# Side-chain swaps in a nanobody directed at a Collinsella DUF4176 protein

The target, a DUF4176 domain-containing protein from Collinsella: MIAKEDWLPVGSVVMVEGALRPLMVAGVMALDGKTNRYWDYVGVPYPEGRAGSDEGYFFDKGMVERLCQLGYLDDRGYAFQVFLEANTPAFERMRGEGRDADEGE

The starting binder, a 119-residue nanobody: QVQLVESGGGLVQAGGSLRLSCTASGRTSGIFFMAWFRQAPGKEREFLATVSWGDGSTYYMDSVKGRFTISRDKGKNTVYLQMDSLKPEDTAVYYCTAFAFEYVLTAYWGQGTQVTVSS

The target site combines a helical surface, spanning D75 to M94, with strand and loop residues G27 to L31, Y38 and V42. Numbering is sequential along each chain, without antibody conventions. All structures and outcomes here are computed, and none is a laboratory measurement. Each variant is built from and compared with the best design so far, called the template. The first template is the starting nanobody, which cannot be placed reliably on the target.

## 1. Positions 35, 59 and 103

Introducing A to M at position 35 (CDR1), Y to W at position 59 (CDR2) and Y to K at position 103 (CDR3) gives a predicted decline in binding. Neither design docks convincingly, so contacts offer no explanation. The template stands.

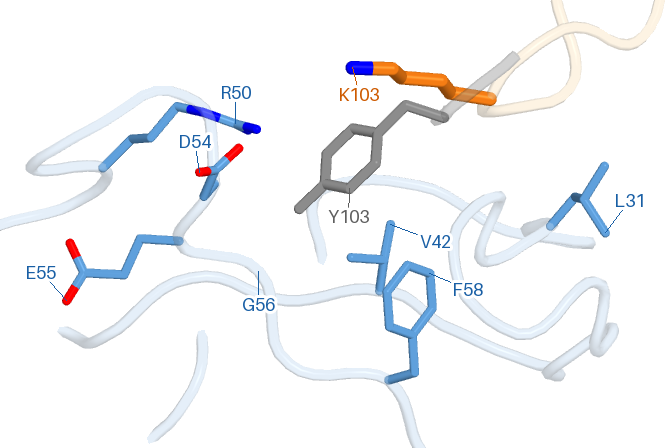
Y to K at position 103, with the old side chain gray, the new one orange, and target residues including L31, V42 and F58 blue. The close-ups each come from a single predicted structure, whose polar contacts are dashed; some don't hold up in repeat predictions, and the text doesn't count them.

## 2. Position 52

The variant with S to I at position 52 (CDR2) is predicted to bind far more avidly than the template. A well-defined complex appears, with the isoleucine against target A90. Replacing a small polar group with a branched hydrocarbon plausibly helps this loop settle on the helix. This becomes the template.

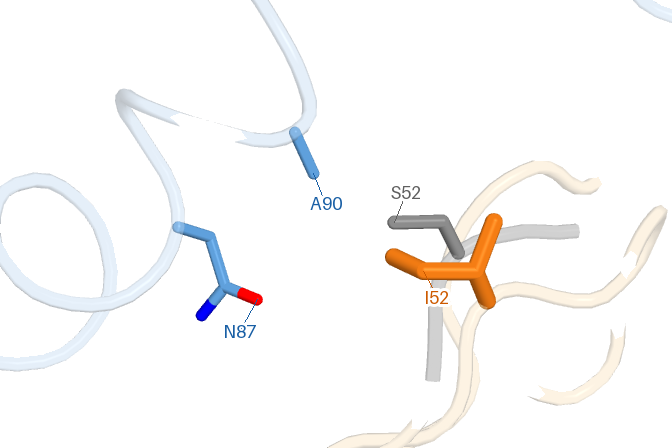
S to I at position 52, with target N87 and A90.

## 3. Position 99

With F to H at position 99 (CDR3), the binder is expected to hold the target far more loosely. The phenylalanine lies against target F80 and F83, and without it the binding mode becomes uncertain. Histidine is smaller and more polar, probably a poor partner for these nonpolar rings. The swap is dropped.

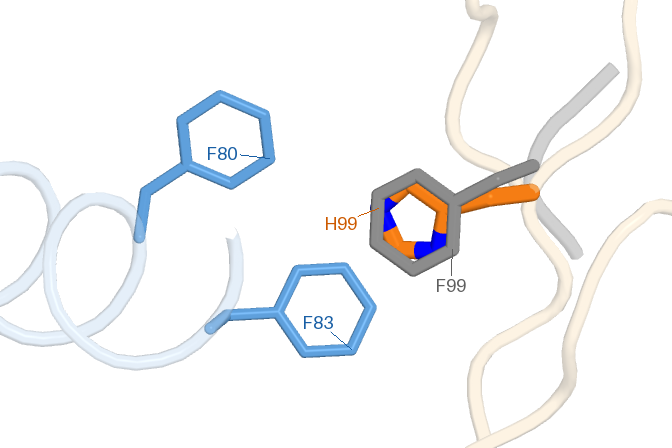
F to H at position 99, with target F80 and F83.

## 4. Position 52

For the variant with I to F at position 52, modelled binding is severely impaired. The template's contact with target A90 gives way to an unresolved complex, suggesting that an aromatic ring is too bulky here. Isoleucine stays.

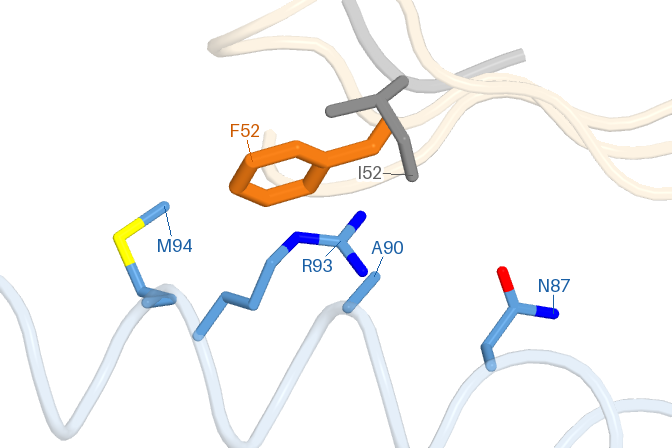
I to F at position 52, with target N87, A90, R93 and M94.

## 5. Positions 32 and 103

Combining F to I at position 32 (CDR1) with Y to G at position 103 is predicted to destabilize binding. Residue 32 still meets target M94. Glycine keeps the backbone hydrogen bond to target L31, but gives up the tyrosine's packing against target V42 and F58 and its bond to the G56 backbone. Binder F33 and V104 gain contacts with target A90 and A30, respectively. The effects of the two swaps cannot be separated, and the template stands.

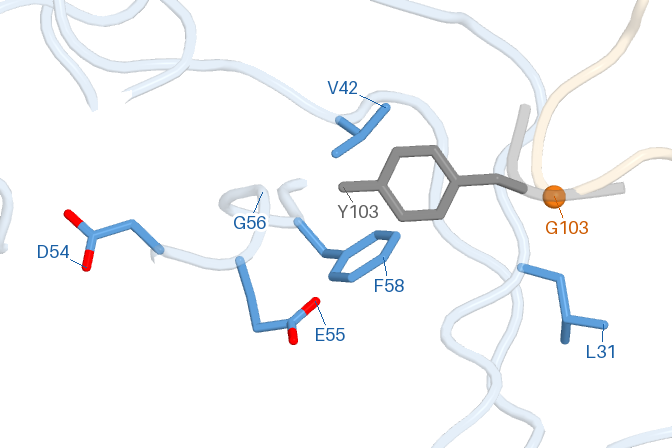
Y to G at position 103, with target L31, V42, G56 and F58.

## 6. Positions 33 and 99

Introducing F to W at position 33 (CDR1) and F to A at position 99 brings a steep predicted decline in binding. No reliable complex remains. In the template, binder F33 covers target F83 and N87, and binder F99 covers F80 and F83. Crowding at the first position or a cavity at the second could be responsible. Both swaps are dropped.

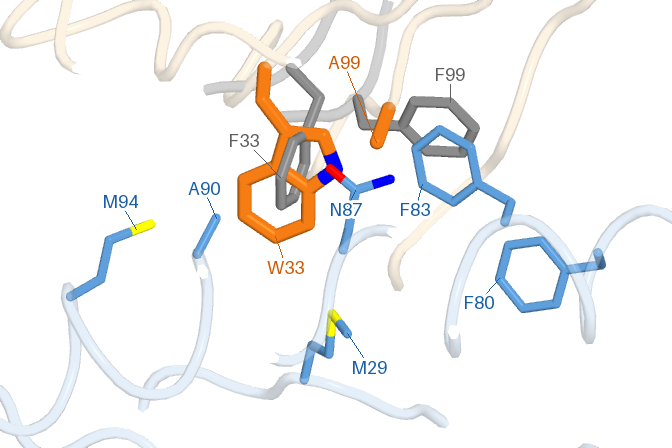
F to W at position 33 and F to A at position 99, with target F80, F83 and N87.

## 7. Positions 30, 101 and 103

The variant with G to S at position 30 (CDR1), F to Q at position 101 (CDR3) and Y to G at position 103 is expected to bind more avidly than the template. Residue 30 makes no lasting contact in either form. Binder F101 lies among target M29, Y38, F91 and M94, whereas the glutamine touches L31 and Y38 and hydrogen-bonds to the M29 backbone. G103 again keeps only the backbone bond to target L31.

Binder F32, F33 and L105 also gain contacts with target Y38, M29 and V28, respectively. A slimmer CDR3 may fit the strand edge better, though no swap is isolated. All three enter the template.

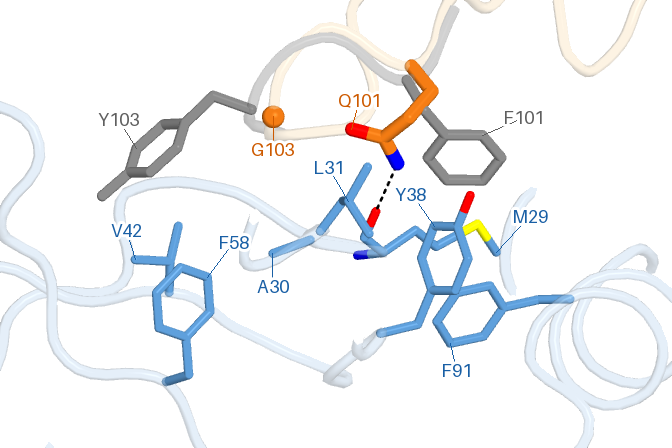
F to Q at position 101 and Y to G at position 103, with target M29, L31, Y38 and V42.

## 8. Position 33

With F to L at position 33, the binder is modelled as holding the target far more loosely. The phenylalanine spans target M29, F83 and N87, while the leucine variant finds no settled placement. Hydrophobicity alone seems insufficient without the broad, flat ring. The template stands.

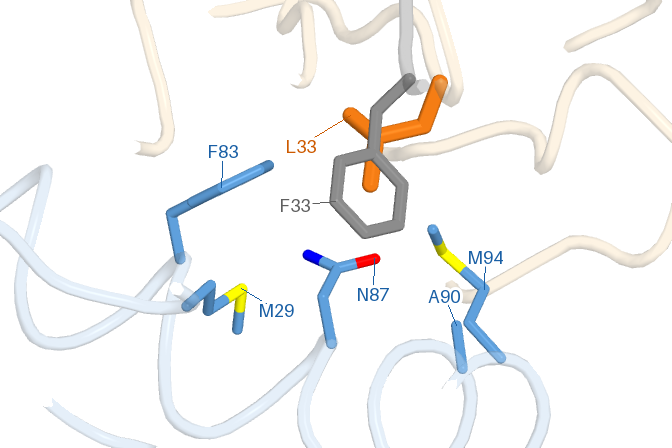
F to L at position 33, with target M29, F83 and N87.

## 9. Positions 52, 103 and 104

With I to L at position 52, G to Y at position 103 and V to E at position 104 (CDR3), predicted binding is greatly impaired. Residue 52 shifts from target A90 to M94. The restored tyrosine keeps the backbone bond to target L31 without recovering its former side-chain contacts. Glutamate meets target G27, as valine does, and may pay for burying a charge. These modest differences do not fully explain the loss, and none of the swaps is kept.

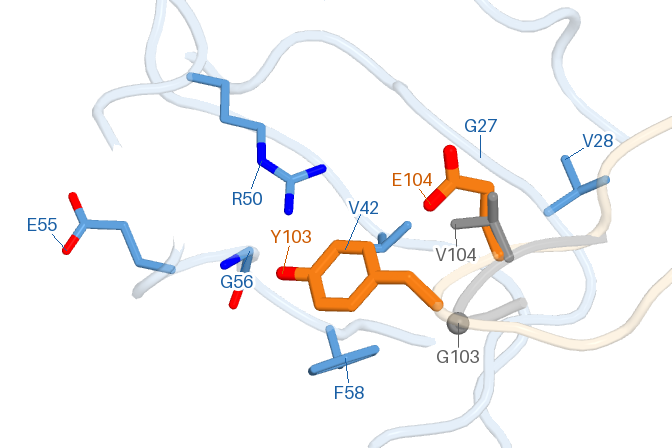
G to Y at position 103 and V to E at position 104, with target G27, V28, V42 and F58.

## 10. Positions 50 and 99

Pairing T to I at position 50 (CDR2) with F to Y at position 99 is computed to be strongly destabilizing. The docking becomes uncertain. Isoleucine cannot reproduce the threonine's hydrogen bond to target N87, and tyrosine would bring a hydroxyl toward nonpolar target F80 and F83. Either could be costly, and the template stands.

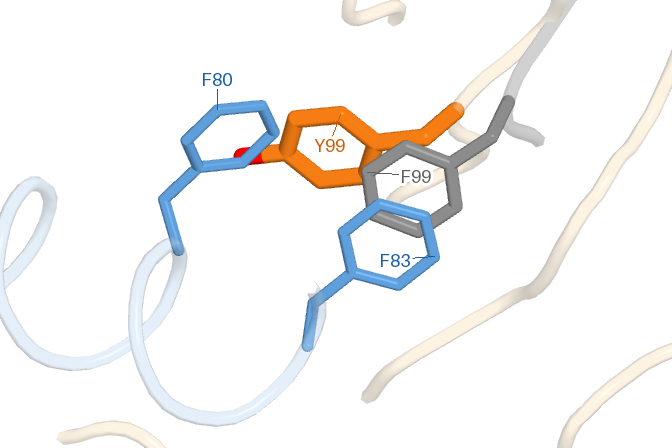
F to Y at position 99, with target F80 and F83.

## 11. Positions 57, 99 and 105

Introducing S to R at position 57 (CDR2), F to R at position 99 and L to R at position 105 (CDR3) gives a large predicted decline in binding. No dependable complex forms. Binder S57 hydrogen-bonds to target R93, which would probably repel an arginine. The other swaps put charge on nonpolar surface, including the patch of target V28, M29 and F80 that binder L105 covers. All are discarded.

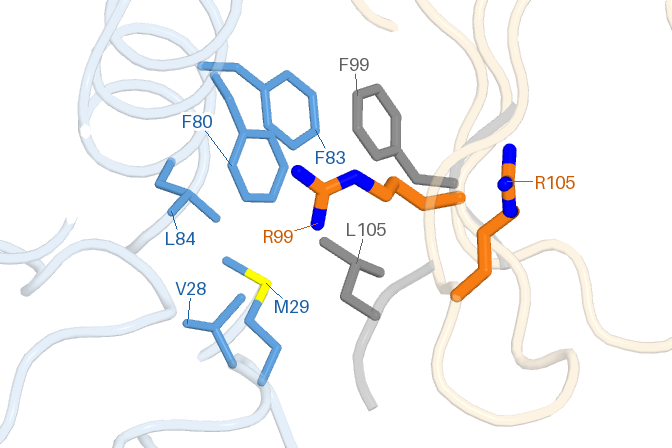
F to R at position 99 and L to R at position 105, laid onto the earlier design's pose, with target V28, M29, F80 and F83.

## 12. Position 59

The variant with Y to P at position 59 is predicted to bind less avidly than the template. Tyrosine rests against target A86, whereas proline only grazes A86 and N87. The shorter side chain probably covers too little of the helix, and may also strain the binder's backbone. Tyrosine stays.

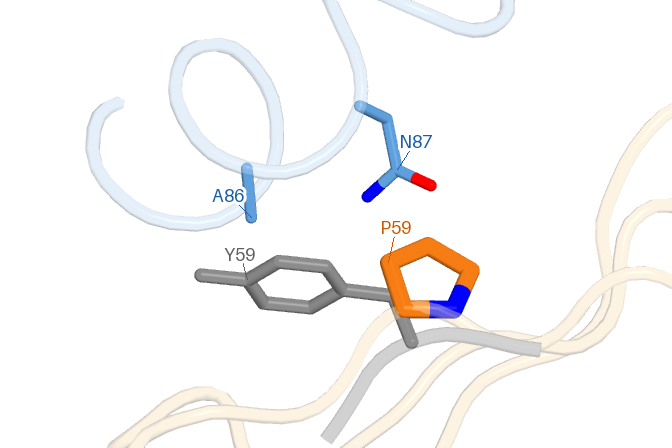
Y to P at position 59, with target A86 and N87.

## 13. Positions 99 and 105

With F to W at position 99 and L to Q at position 105, the binder is expected to hold the target much more loosely. Its placement is no longer clear. Both original side chains touch target F80, where tryptophan may be too large and glutamine too polar. The template stands.

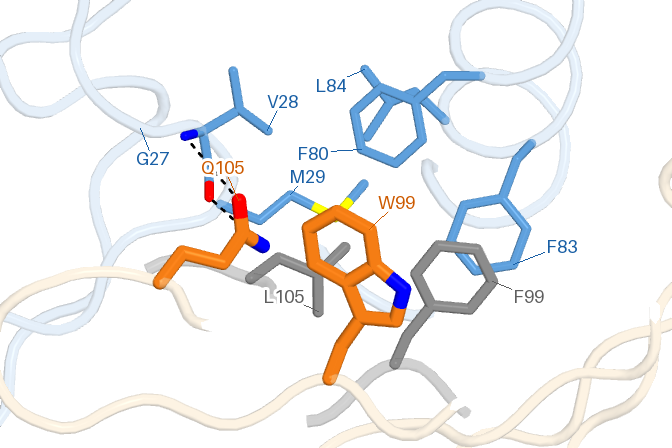
F to W at position 99 and L to Q at position 105, with target V28, M29, F80 and F83.

## 14. Positions 32 and 52

For the variant with F to I at position 32 and I to S at position 52, modelled binding is improved. Residue 32 keeps target M94 but loses Y38, and the serine only brushes target A90 and R93, so these contacts do not explain the gain. Both swaps enter the template.

Context evidently matters. Isoleucine at position 52, so helpful in variant 2, is now dispensable, and the swaps paired unsuccessfully in variant 5 are both present.

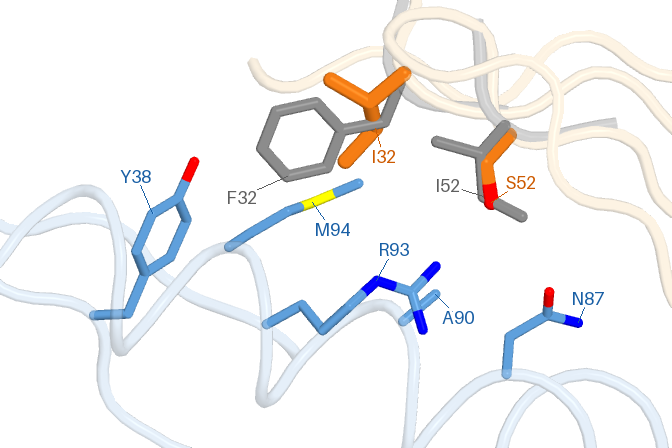
F to I at position 32 and I to S at position 52, with target Y38, A90, R93 and M94.

## 15. Positions 33 and 35

Combining F to W at position 33 with A to L at position 35 is predicted to destabilize binding severely. The complex loses definition. Binder F33 now fits against target F83, N87, A90 and M94, and binder A35 also touches F83. Enlarging both plausibly overfills the space, and neither swap is kept.

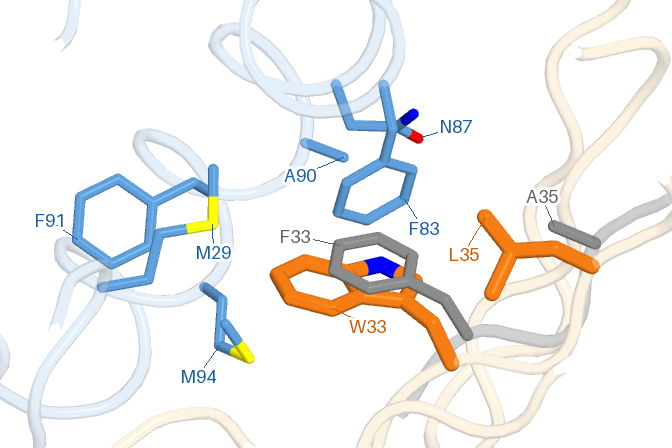
F to W at position 33 and A to L at position 35, with target F83, N87, A90 and M94.

## 16. Position 101

Introducing Q to V at position 101 gives a predicted decline in binding. Valine touches target L31 and Y38, but the hydrogen bond to the M29 backbone disappears, suggesting that the glutamine's amide matters. Elsewhere, binder F33 loses target M94, binder Q39 loses its bond to target D75, and binder E44 comes close to that like-charged aspartate. Glutamine stays.

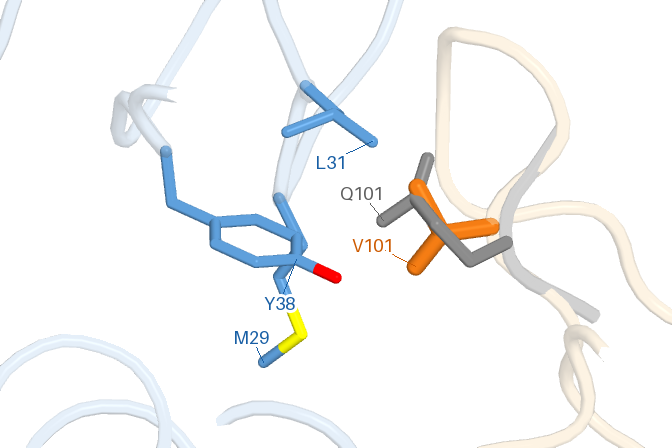
Q to V at position 101, with target M29, L31 and Y38.

## 17. Positions 99, 101 and 103

The variant with F to L at position 99, Q to F at position 101 and G to Y at position 103 is expected to bind far less avidly than the template. It has no credible docked arrangement. It removes the ring facing target F80 and F83 and the amide facing the M29 backbone, while adding bulk near L31. The cost cannot be apportioned, and the template stands.

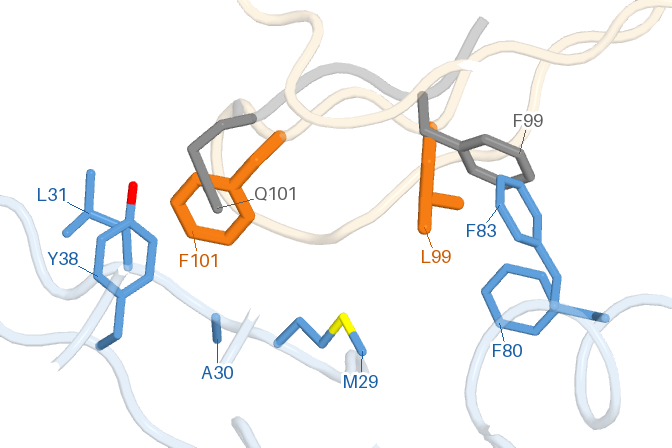
F to L at position 99 and Q to F at position 101, with target M29, L31, F80 and F83.

## 18. Positions 52, 101 and 107

With S to Y at position 52, Q to F at position 101 and A to I at position 107 (CDR3), the binder is modelled as holding the target far more loosely. The binding mode is again unresolved. Tyrosine may crowd target A90 and R93, echoing variant 4, and phenylalanine forfeits the glutamine's hydrogen bond. Binder A107 has no persistent contact to lose. All three are dropped.

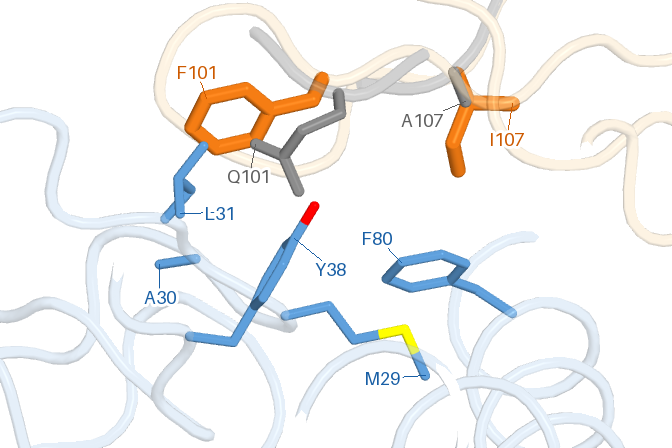
Q to F at position 101 and A to I at position 107, with target M29, L31, Y38 and F80.

## The resulting design

Variant 14 is the best overall, with a confidently modelled interface and far better predicted binding than the start. It carries G to S at position 30, F to I at position 32, F to Q at position 101 and Y to G at position 103.

Its sequence is: QVQLVESGGGLVQAGGSLRLSCTASGRTSSIIFMAWFRQAPGKEREFLATVSWGDGSTYYMDSVKGRFTISRDKGKNTVYLQMDSLKPEDTAVYYCTAFAQEGVLTAYWGQGTQVTVSS

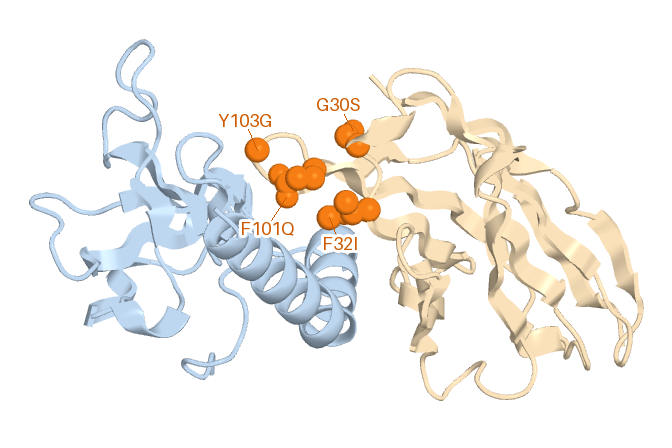
The whole final complex, with the target pale blue, the binder pale orange, and side chains that differ from the start as orange spheres.

## What the target asks of a binder

The predictions favor a nonpolar core around target F80 and F83, with phenylalanine at binder positions 33 and 99, a small residue at 35 and leucine at 105. The evidence is firmest for the phenylalanines: each is tested by a single swap, and every variant replacing either fares far worse. Binder Y59 and framework F37, F47 and M61 extend this cover along the helix, while I32 meets target M94.

Along the strand edge, the predictions favor hydrogen bonds to the target backbone: binder Q101 to M29, G103 to L31 and L105 to V28. On the helical surface, binder T50 bonds to target N87 and binder Q39 to D75, while target R93 takes a hydrogen bond from S57 and a salt bridge from D55, a position never varied.

The predictions disfavor aromatic bulk at position 52, proline at 59 and valine at 101. More tentatively, since these swaps come only in combinations, they argue against larger residues at 33 and 35, charge on the nonpolar core, and a positive side chain facing target R93.